User: The target is CcmA, a cell shape determination protein from a Marinimicrobia bacterium. Its site consists of strands and neighboring loops.

Target sequence: MNKKVQENITTLHKDISFNGKLVASEKIIISGQMEGSLHTSQDLIIEKSGNVKADIKSSNLSLSGVLIGNVDSNGVVTITKSGRMIGDIKSENIIIHAGAQYKGTILTKASERKEKSPKKESRLKTKR

Starting minibinder, 63 residues: GISREEAKELIEKLFKALFGDGEPSVEDIQELEIEDDEISVYVKTKNGREFLFIFNKKNLKIQ

A model of the two together, with the target as the first chain:
Amino acid sequence: MNKKVQENITTLHKDISFNGKLVASEKIIISGQMEGSLHTSQDLIIEKSGNVKADIKSSNLSLSGVLIGNVDSNGVVTITKSGRMIGDIKSENIIIHAGAQYKGTILTKASERKEKSPKKESRLKTKR
Amino acid sequence: GISREEAKELIEKLFKALFGDGEPSVEDIQELEIEDDEISVYVKTKNGREFLFIFNKKNLKIQ
């Protein structure tokens, strides 16, 4: 008989405006206003109604609302069709859907498995 | 600055907004520090959920 797995989720509902630091060890869903610093060891979801002005550290990030700030992700950052972001992203992978708006610098975290030839580094930055 | 009574009222409002009538509650507070108007609260529930909230009285609005 398998152990029962319970996932805990913290939701900042759309009626909440929080300015400060939040550190959690579970998934966070943002539907309201968040400003300051937001850290979780799990996934972060910013819903369409969410408006975040914060530095973020998380596993995966799914952005459907507004984010102004820097992201340090240990997984995949996805900016969905409705997502809008200004700031720098550090992550392993980034997916930007058609319709998303992003302005900033993207730094992919090093992947030892993917490096074939280092002599074309500037291609990554000069791809227009 | 704010009193410990006022801080606990703000924390109770925050917990109800985020977690409803469940856990965590004010009984799960492990450490509460107040410096001028800044509240730092560390919470650990019986099932091991941990949170750190640092906020100012003026920076929390619940409508």
């Amino acid at each position: 008989m398998n152990k029962k797995v319970q996932e805990n989720i913290t939701t900042l509902h759309k009626d909440i405006s929080f300015n400060g630091k939040l550190v959690a060890s579970e998934k966070i869903i943002i539907s309201g206003q968040m400003e300051g610093s937001l850290h979780t060891s799990q996934d972060l979801i910013i819903e369409k109604s969410g408006n975040v002005k914060a530095d973020i550290k998380s596993s995966n990030l799914s952005l459907s609302g507004v984010l102004i700030g820097n992201v340090d992700s240990n997984g995949v950052v996805t900016i969905t069709k409705s997502g809008r972001m200004i700031g720098d992203i550090k992550s392993e992978n980034i997916i930007i859907h058609a319709g998303a708006q992003y302005k900033g610098t993207i730094l992919t975290k090093a992947s030892e498995r993917k490096e074939k030839s280092p002599k074309k580094e500037s291609r990554l930055k000069t791809k227009r | 600055g704010i009193s410990r009574e006022e801080a606990k009222e703000l924390i109770e409002k925050l917990f109800k907004a985020l977690f409803g009538d469940g856990e965590p509650s004010v009984e799960d507070i492990q450490e509460l520090e107040i410096e001028d108007d800044e509240i730092s609260v560390y919470v650990k529930t019986k099932n091991g959920r941990e949170f750190l909230f640092i906020f100012n009285k003026k920076n929390l609005k619940i409508q």

How should I read the outcomes?

Model: Every structure is modelled, and every binding outcome is predicted from that model's interface, not measured. Each variant is built on and compared with the incumbent, the best design so far. Its swaps carry forward only if it ranks better.

User: What about R49K, E50L and F53L in the binder's third strand? Arg49 contacts target Asn8 and forms a salt bridge with Glu26, Glu50 grazes target Val23, Ala24 and Ser25, and Phe53 rests on target Leu22.

Model: This variant ranks worse. It has no reliable pose, so the contacts cannot show which swap matters.

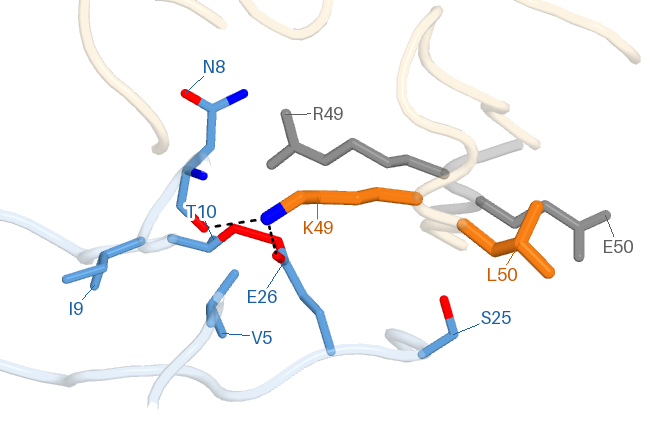
R49K and E50L near target Asn8, Ser25 and Glu26, with old side chains gray, new ones orange and target residues blue. Only one of the repeated predictions is pictured each time, with dashes for its possible hydrogen bonds; the text follows the consensus of the predictions, so the two can differ.

User: And L52R with K61F? Binder Leu52 meets target Val23 through packing and a backbone hydrogen bond. Loop residue Lys61 pairs backbones with target Ser17.

Model: The predicted effect is negative. Arg52 keeps both contacts, while Phe61 lies against Ser17 without the bond. A charge beside nonpolar Val23 may be unfavorable, but neither swap is isolated.

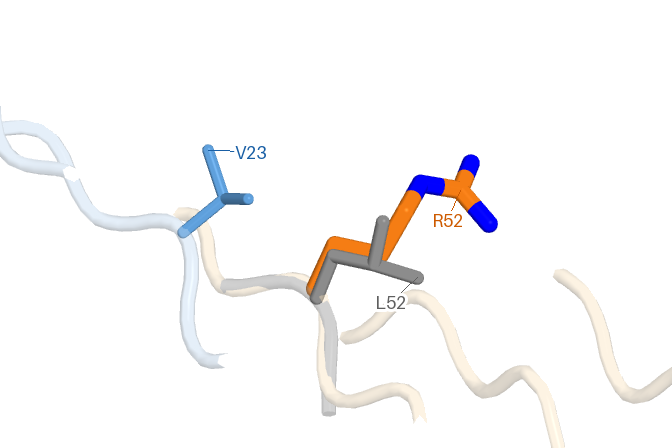
L52R beside target Val23.

User: How about R49K and E50Q, changing the arginine that bridges to target Glu26 and its lightly engaged neighbor?

Model: That is a large predicted loss, with no dependable placement. Lysine keeps the charge but may not replace arginine's broad hydrogen-bonding group. Gln50 could also contribute.

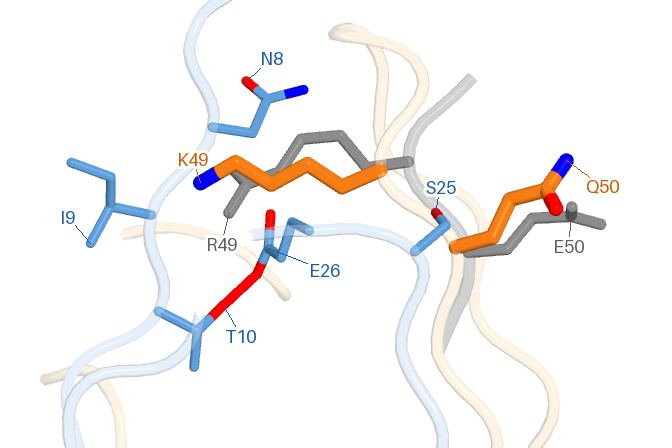
R49K and E50Q near target Asn8, Ser25 and Glu26.

User: What do N59Q and K61R do? In the binder's terminal loop, Asn59 contacts target Asn19 and bonds to its backbone, while Lys61 bonds to that of target Ser17.

Model: They are predicted to be harmless, ranking about level, so the incumbent stays. Gln59 keeps both contacts, while Arg61 only brushes Ser17, suggesting that this backbone bond is dispensable.

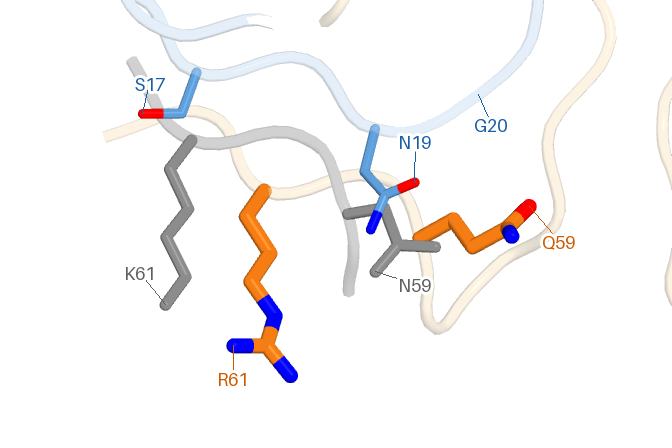
N59Q and K61R near target Ser17, Asn19 and Gly20.

User: And L18D with I54F? Leu18, in the binder's first helix, leans on target Leu12. Ile54, in the third strand, lies against target Lys21 and pairs with its backbone.

Model: The variant is far inferior by the score, and its pose is uncertain. Aspartate plausibly suits a leucine partner poorly, though the ring at 54 may also interfere.

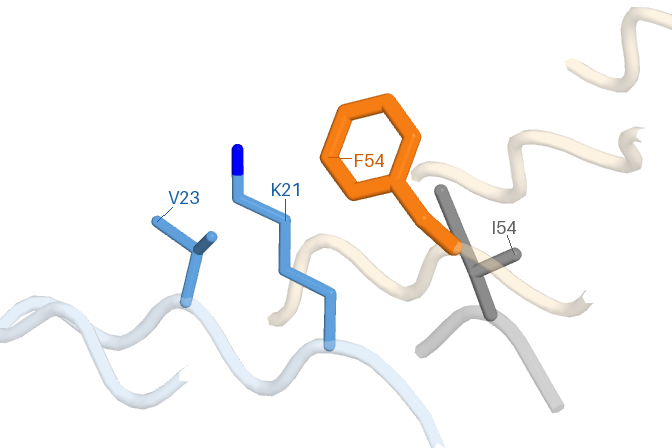
I54F near target Lys21 and Val23.

User: What about F19K and L52W? Binder Phe19 reaches from a loop to target Thr10, and Leu52 covers target Val23.

Model: The pair is predicted to be harmful. No clear pose emerges, so lost aromatic packing at 19 and crowding at 52 are only possibilities.

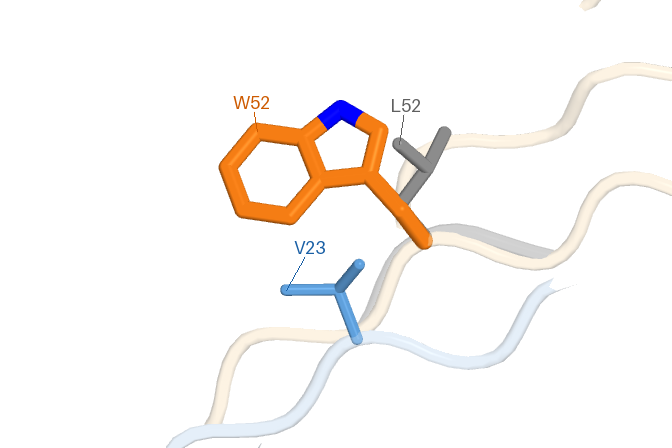
L52W beside target Val23.

User: How do I54V, L60K and K61R fare? Binder Ile54 and Lys61 pair with target Lys21 and Ser17, while loop residue Leu60 skims target Ser17 and Phe18.

Model: They rank far worse, without a trustworthy pose. Since K61R is tolerated alongside N59Q, suspicion falls on the smaller side chain at 54 or the new charge near Phe18.

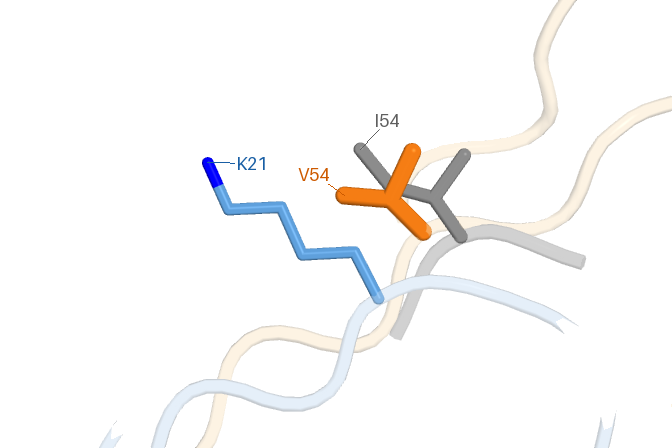
I54V beside target Lys21.

User: And R4E with I11V? Neither Arg4 nor Ile11, in the binder's first helix, consistently touches the target.

Model: The predicted effect is neutral, and the swaps are not kept. The new residues also lack steady contacts, which probably explains the tolerance.

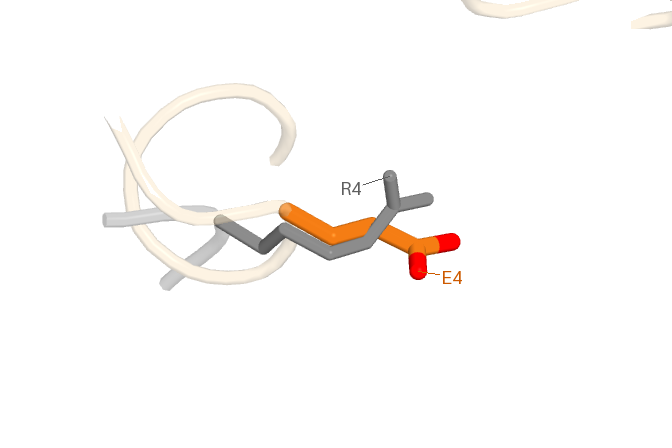
R4E, with no target residue close enough to draw.

User: What about F51Y, L52F and I54V along the third strand? Binder Phe51 rests against target Ala24 and Glu26, while Leu52 and Ile54 pair with target Val23 and Lys21.

Model: The predicted loss is large. The binder cannot be placed reliably, leaving the cause open, although each swap looks chemically modest.

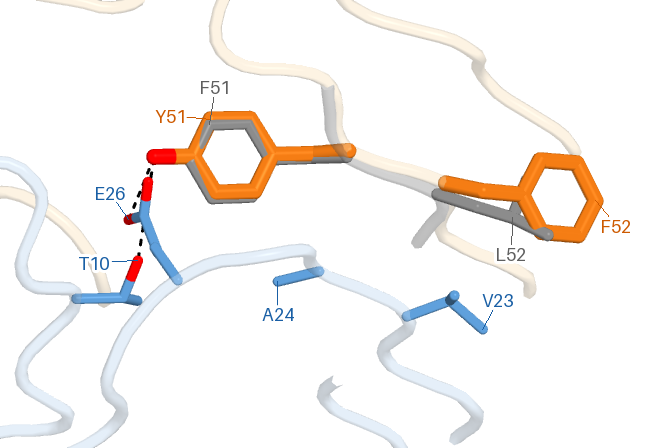
F51Y and L52F near target Thr10, Val23, Ala24 and Glu26.

User: And F15L with Q63N? Phe15 in the binder's helix has no stable target contact, and terminal Gln63 pairs backbones with target Asp15.

Model: This variant is superior by the score and becomes the incumbent. Leu15 still lacks steady contact and Asn63 keeps the same bond, so the contacts do not explain the gain.

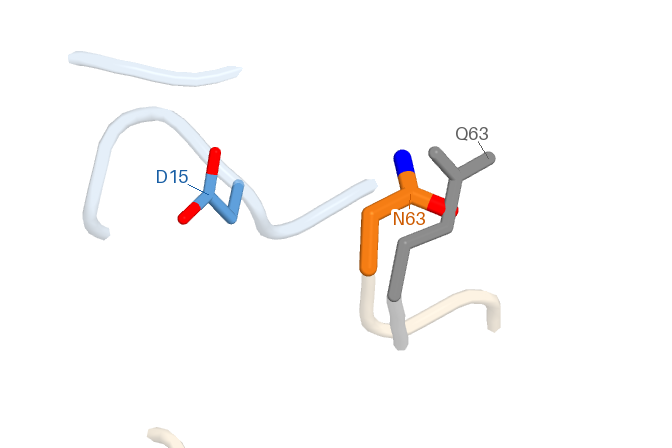
Q63N beside target Asp15, with the old binder laid onto the new pose.

User: What happens with R49H, E50S and I54W? Binder Arg49 engages target Asn8 and Glu26, Glu50 makes only glancing contact, and Ile54 pairs with target Lys21.

Model: They are predicted to be very harmful, and no convincing pose results. Histidine is shorter and mostly uncharged, so losing the salt bridge is one plausible contributor.

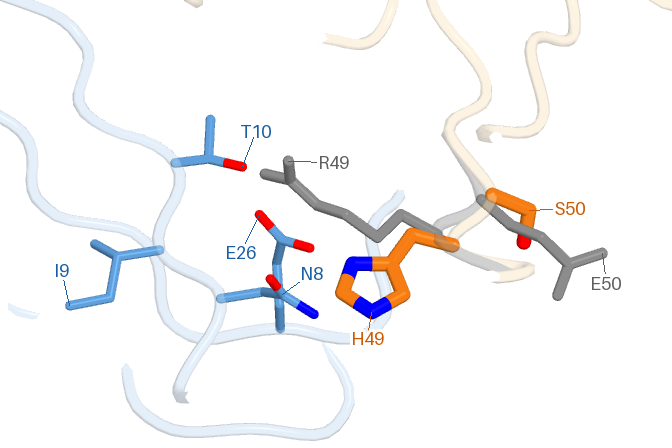
R49H and E50S near target Asn8, Thr10 and Glu26, with the variant laid onto the earlier design's pose.

User: How about E33L and E50T? Glu33, in the binder's first strand, has no regular target partner, and Glu50 brushes target Val23 through Ser25.

Model: The variant ranks worse. Thr50 gains a hydrogen bond to target Ser25 and Leu33 makes no lasting contact, so the interface offers no clear reason.

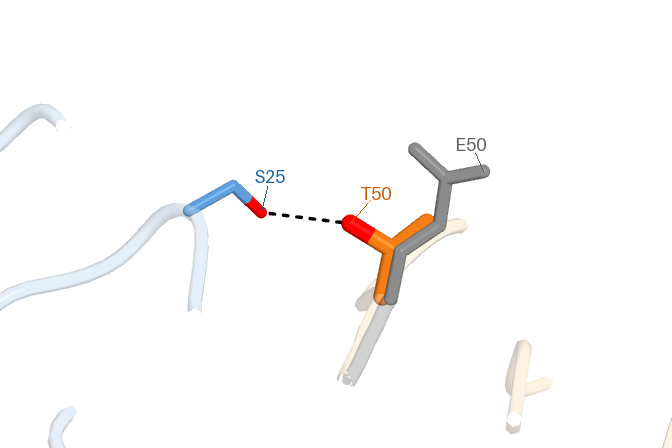
E50T beside target Ser25.

User: And E50W, F53I and I54W? Binder Glu50 is loosely engaged, Phe53 sits on target Leu22, and Ile54 pairs with target Lys21.

Model: The predicted effect is strongly negative. Trp50 lies against target Val23 and Ser25 and hydrogen-bonds to the latter, Ile53 reaches target Phe18 and Leu22, and Trp54 keeps the Lys21 contacts. However, binder Asn59 loses its backbone bond to target Asn19. The bulky rings may strain the pairing despite the added contacts.

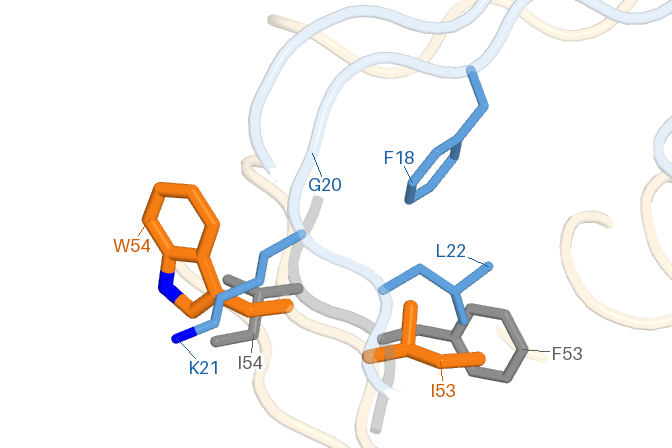
I54W and F53I near target Phe18, Lys21 and Leu22.

User: What about L18I and G20K? Binder Leu18 contacts target Leu12, while Gly20, in the following loop, has no steady partner.

Model: This is a predicted gain, and both swaps join the incumbent. Ile18 still meets Leu12, and Lys20 grazes target His13. Reshaped hydrophobic packing or the added reach could be responsible.

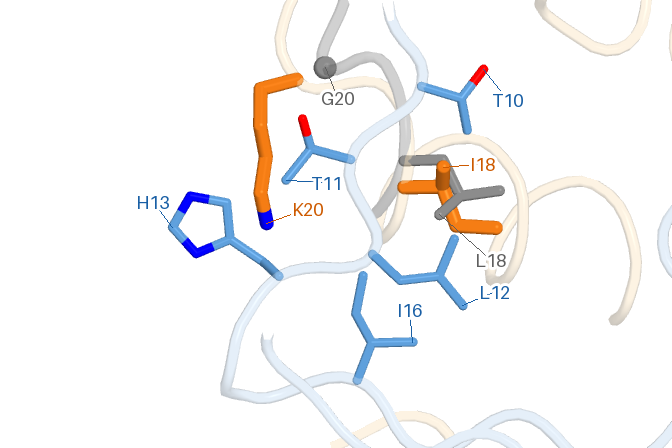
L18I and G20K near target Thr10, Leu12, His13 and Ile16.

User: And I18S with L60F? Binder Ile18 rests on target Leu12, and Leu60 lightly touches target Phe18.

Model: The variant is far inferior by the score, with an unresolved pose. As with L18D, a polar residue at 18 may give up useful packing, but both cases involve a second swap.

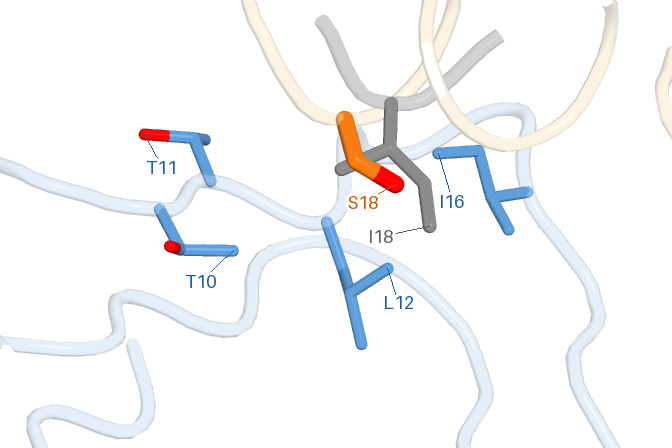
I18S near target Thr10, Leu12 and Ile16.

User: How do L10I, F51N and N59Y fare? Binder Leu10, in the helix, lacks steady contact. Phe51 now lies against target Thr10, Ala24 and Glu26, and Asn59 against target Asn19.

Model: They are predicted to be helpful, and all are kept. Asn51 hydrogen-bonds to Thr10, Tyr59 rests on Asn19, and Ile10 remains unengaged. Elsewhere, binder Ile18 gains contact with target Thr10, Arg49 bonds to the backbone of target Ile9, and Glu50 pairs backbones with target Ser25. A smaller polar residue at 51 may let this end settle closer, though no swap is tested alone.

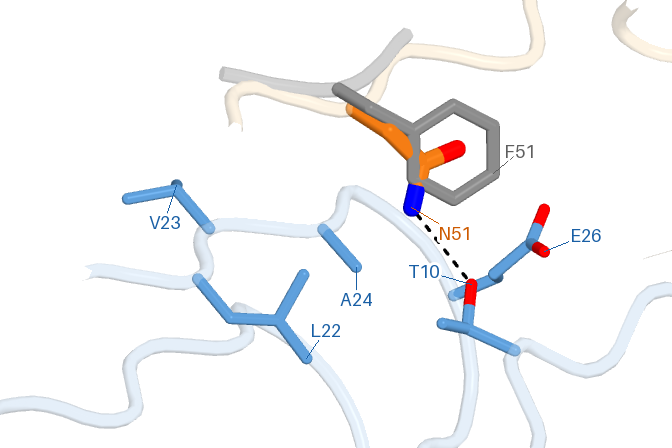
F51N near target Thr10, Ala24 and Glu26.

User: Which design is best overall?

Model: This incumbent, carrying L10I, F15L, L18I, G20K, F51N, N59Y and Q63N. It ranks far better than the start, and its predicted interface is confident.

Final sequence: GISREEAKEIIEKLLKAIFKDGEPSVEDIQELEIEDDEISVYVKTKNGRENLFIFNKKYLKIN

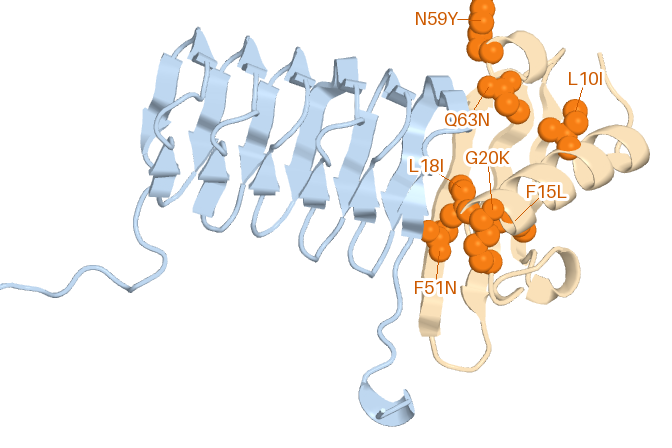
The final complex, with the target pale blue, the binder pale orange and side chains that differ from the start as orange spheres.

User: What does this target want from a binder?

Model: The predictions favor an extended strand and tail, with binder positions 50, 52, 54, 61 and 63 pairing backbones with target Ser25, Val23, Lys21, Ser17 and Asp15, respectively.

They also favor nonpolar side chains around that pairing. Binder Leu14, Phe53, Phe55 and Leu60 gather on target Phe18, with Phe53 also covering target Leu22. Binder Ala17 meets target Ile16, Ile18 and Phe19 meet target Thr10, and Leu52 and Ile54 lie on their pairing partners.

Polar contacts hold one end, where binder Arg49 reaches target Glu26 and the Ile9 backbone, and Asn51 bonds to target Thr10. Binder Lys20 and Tyr59 add packing against target His13 and Asn19.

The predictions argue against polar residues at binder position 18 and against replacing Arg49, Glu50, Leu52 or Ile54, since every variant doing so ranks worse. These swaps all come in combinations, so each position's preference remains an inference.